Target, a bacterial DUF1330 domain-containing protein: MSSAYIIASVTVTNPEQYEDYRRLSTQAMQVHGAEVCVRGGRVEVLEGDWNPGRTVVLKFPTMEAARAFYESAEYQQAKAARLGAAVMRMVCVEGV

Starting nanobody, numbered sequentially along the chain: QVQLVESGGGLVQPGGSLRLSCVDSRSIISSSLLNWYRQAPGKERELVAALLISGKPAYADSVKGRFTISRDNAKNTVYLQMRDLKPEDTAVYYCNLWSFSLRKNSPWGQGTQVTVSS

Computed backbone of the complex, before any changes:
């Protein structure tokens, strides 16, 4: 019924290692049908003193599909590859 | 069914070393994502080291330069070499593997206790 979004704020601390994560997570997104809405695009702060930095937004048909992506073998391998290479804040949000 | 069995923990002084072992009787470690986690009392289980299918290791910042993950395919064993141990490394250590076919981590074993105190 409602779409779902995974929204992440990323601070990269080891760029070379992070490229392994990007490669693997791209494969996971493709396998699980993630729609890439934002991936590191320019951020403009419109109000407040909050800047999320590198931002990723992925759209899925349902909350269940988004969770299945996150829990998938493909994404979990990607997650292991970013261990120690990025600080990640990630949520899954129900859409309309 | 098949369990991963951790061993090699113990009591050591700060600055000491230990090598943890994790044995897999199914002989699938060469084709799996291999992980070491730890859990201190009252805290969530945290990933500290991973060995990717490619053979490339990854480490949490808190253990980089001190811990080394490796495997011996002939012995179906994953190792975690820990050096320069600190009191904050005190925890129960668990290994597991991420199974593509099950889309889950392997079942948790009993773990092996590492205690770092003077």
């Amino acid at each position: 019924m409602s779409s779902a979004y995974i929204i992440a704020s990323v601070t990269v601390t080891n760029p070379e290692q992070y490229e392994d994560y990007r490669r693997l997570s791209t494969q996971a997104m493709q396998v699980h049908g993630a729609e890439v809405c934002v991936r590191g695009g320019r951020v403009e702060v419109l109000e407040g003193d909050w800047n999320p930095g590198r931002t990723v937004v992925l759209k899925f048909p349902t909350m269940e599909a988004a969770r299945a992506f996150y829990e998938s073998a493909e994404y979990q391998q990607a997650k292991a590859a970013r261990l120690g290479a990025a600080v990640m804040r990630m949520v899954c949000v129900e859409g309309v | 069914q098949v369990q991963l069995v951790e061993s090699g923990g113990g009591l050591v002084q700060p600055g000491g070393s230990l090598r943890l072992s994790c044995v897999d009787s199914r002989s699938i470690i060469s084709s799996s994502l291999l992980n070491w986690y730890r859990q201190a009392p009252g805290k969530e289980r945290e990933l500290v080291a991973a060995l990717l299918i490619s053979g490339k290791p990854a480490y949490a910042d808190s253990v980089k330069g001190r811990f080394t993950i490796s495997r011996d395919n002939a012995k179906n064993t994953v190792y975690l070499q820990m050096r320069d141990l600190k009191p904050e490394d005190t925890a129960v250590y668990y290994c597991n593997l991420w199974s593509f076919s099950l889309r889950k981590n392997s079942p948790w074993g009993q773990g092996t206790q590492v205690t770092v105190s003077s």

The structures and changes in binding described here were all computed, and none was measured.

In round 1, the nanobody edits L52->P and K56->R weakened the modelled interaction. In the parent, the best design so far, these CDR2 residues lay against target A81 and formed a salt bridge with target D20, respectively. Arginine keeps the charge, so the backbone constraint of proline was a plausible cause, but the variant could not be placed reliably.

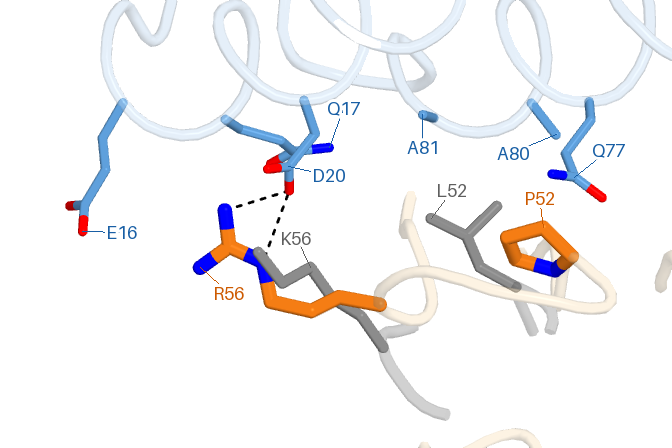
L52->P and K56->R near target D20 and A81, with old side chains in gray, new ones in orange and target residues in blue. Dashes in these pictures mark polar contacts in a single prediction; a bond that most other predictions lack is treated as absent in the text.

Round 2 paired L33->I with L52->V and was predicted to bind far more weakly. L33, in CDR1, had rested on target Q77 and A80, and L52 on target A81. No dependable complex emerged. Both replacements are hydrophobic but branch closer to the backbone, suggesting that leucine's shape mattered at one or both sites.

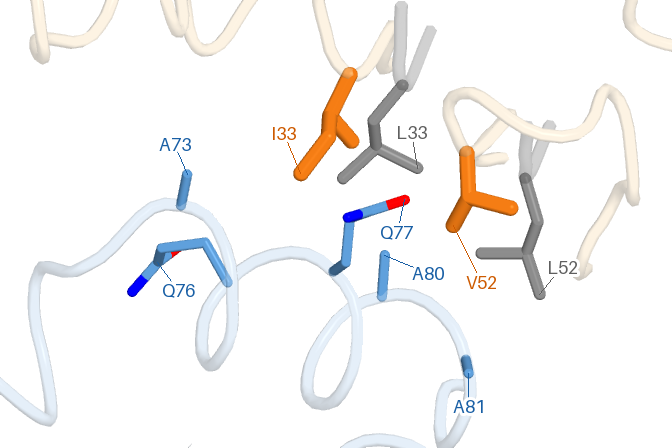
L33->I and L52->V with target Q77, A80 and A81.

With L33->V and A58->N, round 3 underperformed in silico. Valine may have been too short to keep the contacts with target Q77 and A80, while asparagine put a polar group where CDR2's A58 had met target L83. The binding geometry was uncertain, and the two effects could not be separated.

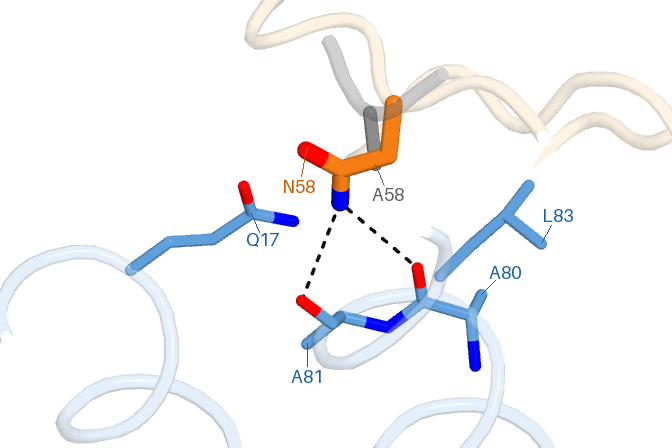
A58->N with target Q17, A80, A81 and L83.

Round 4 tried I53->S and Y59->G in CDR2, and the modelled interface deteriorated. I53 had only grazed target Q77, and Y59 target L83 and G84. Such light contacts explained little, and the variant had no reliable placement. Replacing tyrosine with glycine may have loosened the nanobody's own structure.

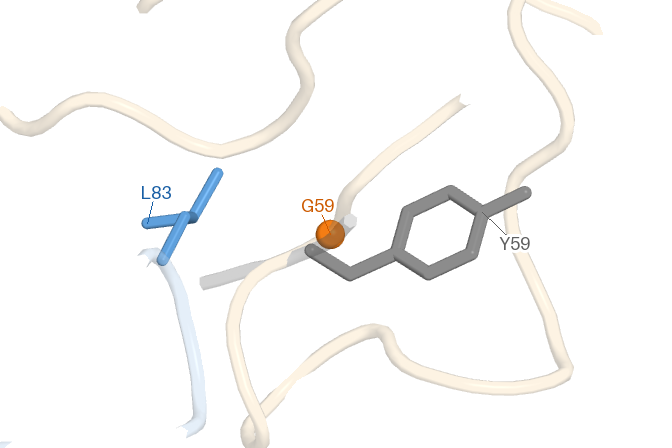
Y59->G beside target L83.

K56->N and A58->W made round 5 much less likely to bind, by the model. Asparagine removed the charge that had paired with target D20, and tryptophan may have crowded the space by target L83. No convincing complex was available to tell which mattered more.

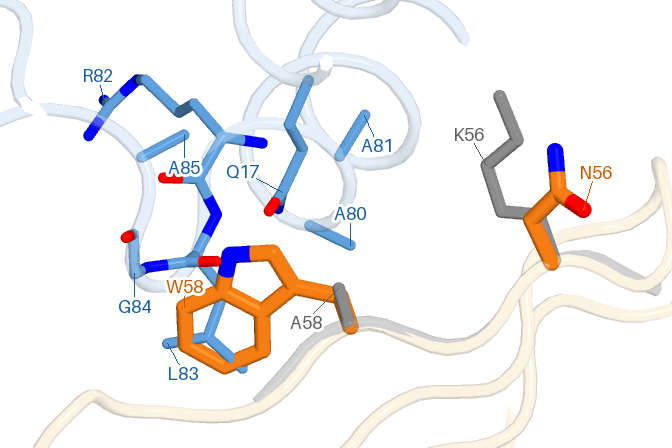
K56->N and A58->W laid onto the parent's pose, with target Q17, A80, A81 and L83.

Round 6 introduced F100->L and N105->A in CDR3, and the modelled interface improved. F100 had contacted target A73, whereas L100 reached both A73 and E74. Position 105 had no lasting contact before or after. Elsewhere, binder I53 settled against target Q77 and hydrogen-bonded to it through its own backbone, while binder A58 eased away from target L83. Either edit could have caused this shift, and both were carried forward.

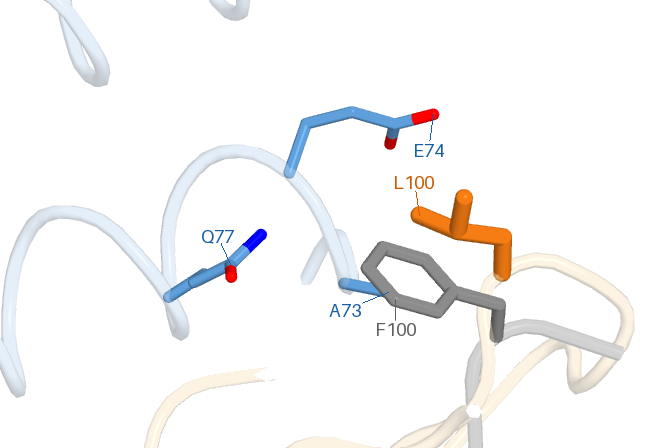
F100->L with target A73, E74 and Q77.

In round 7, I28->L and A58->N left predicted binding essentially unchanged. Position 28, in CDR1, stayed out of the interface. N58 made hydrogen bonds to target Q17 and the backbone of A80 and A81, and leaned on L83, where alanine had made little contact. Losses may have offset this: binder L52 and L100 no longer pressed against target Q77 and E74, respectively, and the I53 backbone bond disappeared. The parent was retained.

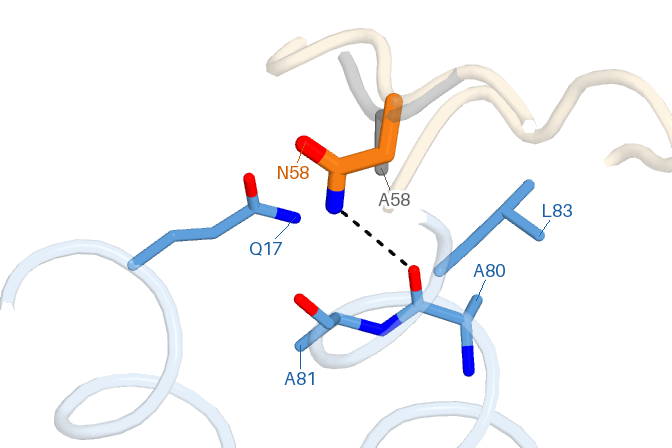
A58->N among target Q17, A80, A81 and L83.

Round 8, with A50->R and A58->E in CDR2, underperformed badly in silico. A50 had sat directly against target A80, and A58 had brushed target Q17, A80 and L83. Long, charged side chains probably suited this close, largely nonpolar patch poorly, although their new positions were not established.

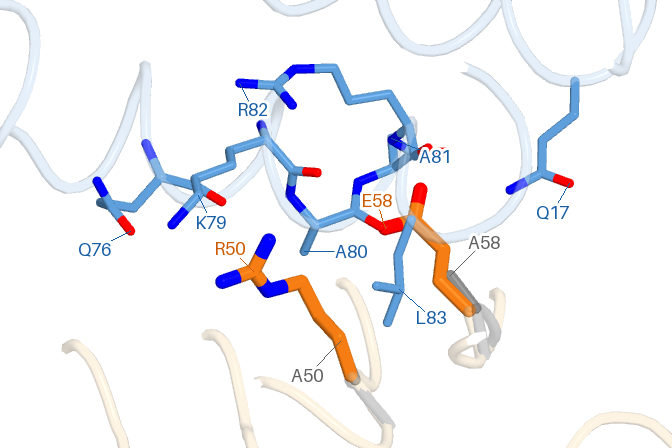
A50->R and A58->E laid onto the parent's pose, with target Q17, K79, A80 and L83.

L33->V and A50->E in round 9 made the modelled interaction much weaker. L33 had spanned target Q76, Q77 and A80, sharing the last with binder A50. The variant found no well-defined fit, perhaps because it both reduced the hydrophobic cover over A80 and put a charge beside it.

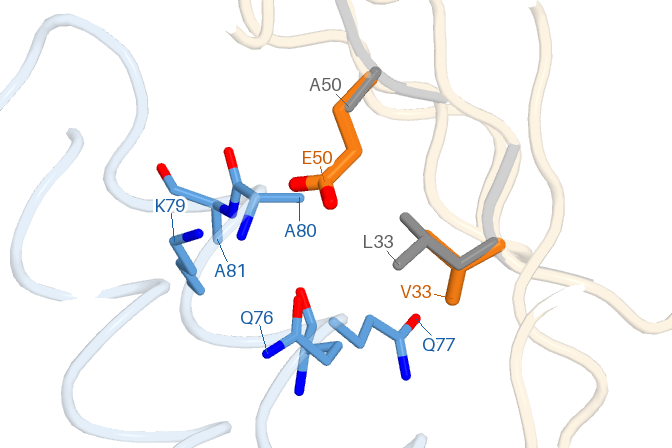
L33->V and A50->E laid onto the parent's pose, with target Q76, Q77 and A80.

Round 10 combined I53->R with K56->N, and predicted binding weakened sharply. The edits placed a long cation where I53 had met target Q77 and removed the salt bridge to target D20. The new contacts were unresolved. As in round 5, the result was consistent with a need for the charge at 56, without isolating it.

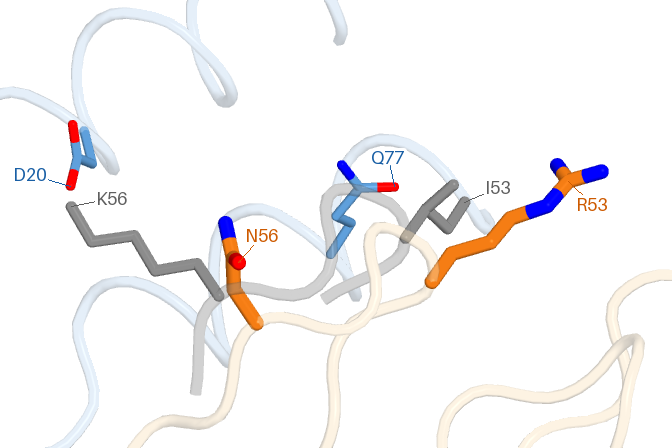
I53->R and K56->N with target D20 and Q77.

Round 11 brought N35->S in CDR1 and S99->R in CDR3, and was less likely to bind, by the model. N35 had skimmed target A80, and S99 target A73. Neither replacement engaged the target consistently, but losses this small did not clearly explain the decline.

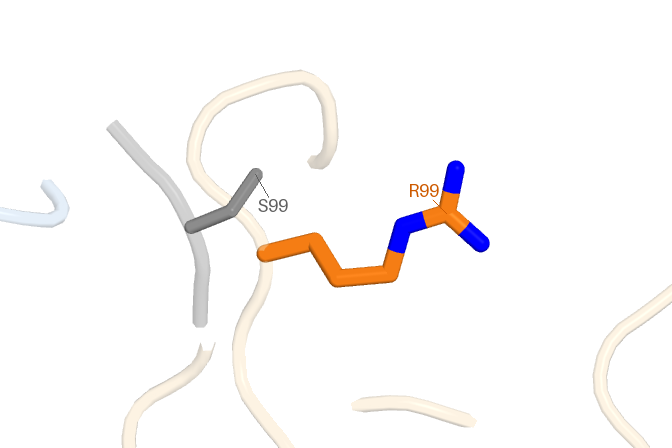
S99->R, with no target residue near enough to be drawn.

After L52->D and Y59->H in round 12, the modelled interface deteriorated severely. L52 had covered target Q77, A80 and A81, whereas Y59 was peripheral. The cost of burying aspartate against two alanine methyl groups was a likely reason, though no trustworthy arrangement was found.

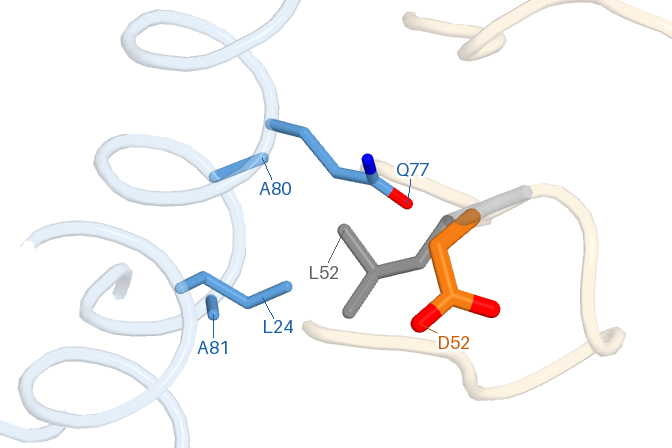
L52->D laid onto the parent's pose, with target L24, Q77, A80 and A81.

Round 13 carried S54->H and Y59->I in CDR2 and was predicted to bind much more weakly. S54 had only a glancing contact with target Q77, as did Y59 with target L83 and G84. The variant could not be positioned with confidence, and the old contacts did not account for so large a drop.

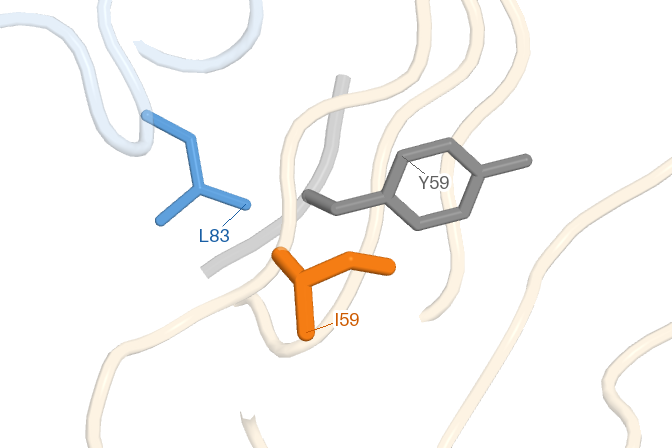
Y59->I beside target L83.

I53->H and Y59->S, in round 14, greatly underperformed the parent in silico. The binding mode was unclear. Histidine may have fitted target Q77 less well than isoleucine, or tyrosine may have been needed to support CDR2, since every variant that replaced Y59 fared worse.

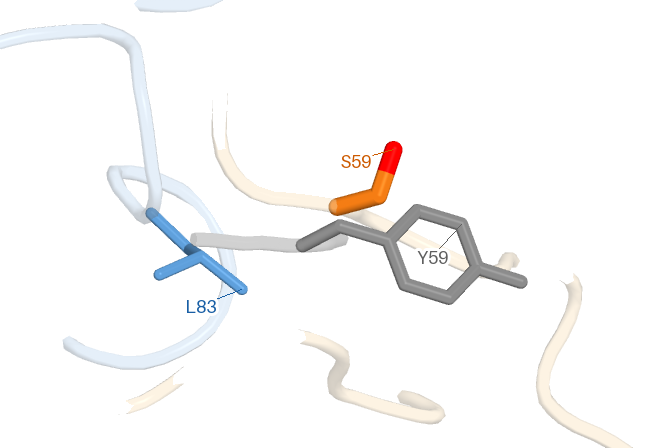
Y59->S beside target L83.

In round 15, A58->N and W98->H strengthened the modelled interaction. N58 again hydrogen-bonded to the backbone of target A80 and A81 and lay against L83. Its amide plausibly suited this helix end, where backbone carbonyls tend to lack partners. In CDR3, W98 had spread over target E71, S72, A73 and Q76, and the smaller H98 kept A73 and Q76. Target Q77 lost its contact with binder L52 and its bond to the I53 backbone. Since N58 had brought no net gain in round 7, histidine or the pairing may have mattered. Both edits entered the parent.

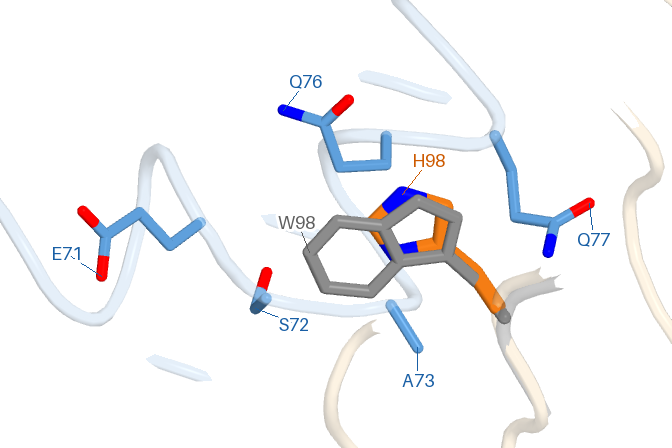
W98->H with target E71, S72, A73 and Q76.

Round 16 applied I53->T and L100->F and was predicted to bind more tightly. Threonine, branched like isoleucine but bearing a hydroxyl, stayed against target Q77, added a side-chain hydrogen bond to it and regained the backbone bond. The restored F100 reached target Q77 as well as A73 and E74, and binder L52 returned to Q77. Closer enclosure of this glutamine probably explained the gain, and both edits were kept.

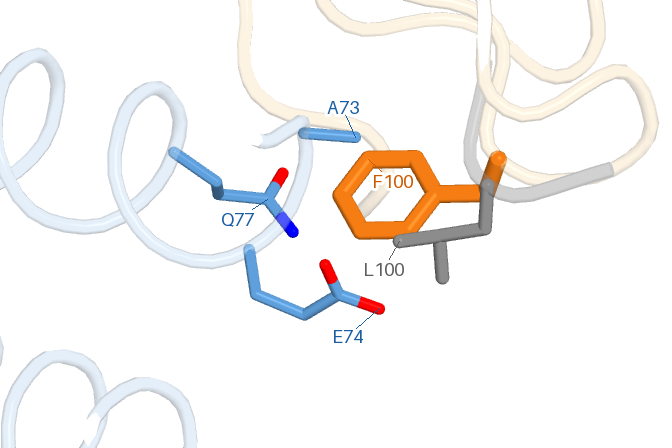
L100->F with target A73, E74 and Q77.

With L52->F and F100->G, round 17 was far less likely to bind, by the model. F52 retained target A80 and A81 but not Q77, and glycine kept none of F100's contacts. Binder T53 lost its hydrogen bonds to Q77, and L33 lost target Q76. New packing of framework L47 on target K79 and of binder N58 on target L83 apparently could not compensate, and the parent stood.

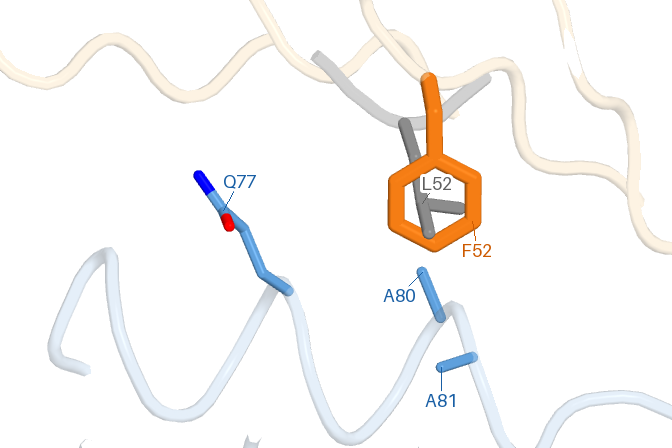
L52->F with target Q77, A80 and A81.

The best design came from round 16 and differed from the start by I53->T, A58->N, W98->H and N105->A. It far outperformed the starting nanobody in silico, with moderate confidence in its modelled interface.

Final sequence: QVQLVESGGGLVQPGGSLRLSCVDSRSIISSSLLNWYRQAPGKERELVAALLTSGKPNYADSVKGRFTISRDNAKNTVYLQMRDLKPEDTAVYYCNLHSFSLRKASPWGQGTQVTVSS

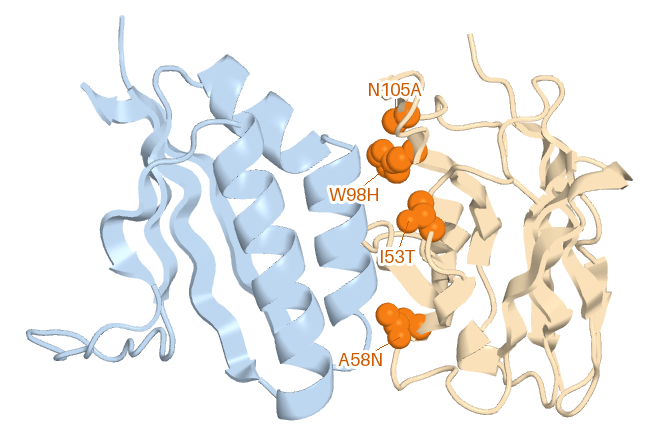
The final complex, with the target in pale blue, the binder in pale orange and side chains that differ from the start as orange spheres.

The predictions favored a binder that closely covered the target helix from A73 to A81 and the nearby L83. On the binder, this meant leucines at 33, 47 and 52, a small alanine at 50, and the rings of H98 and F100 over target A73. The favored polar residues had specific partners: T53 bonded to target Q77, N58 to the backbone of target A80, and the positive K56 and R103 paired with target D20 and E74, respectively.

The predictions disfavored charge at binder positions 50 and 52, reshaped leucines at 33 and 52, tryptophan or glutamate at 58, glycine at 100, and loss of Y59 or the charge at 56. Because every round changed two residues, each of these single-position preferences remained an inference.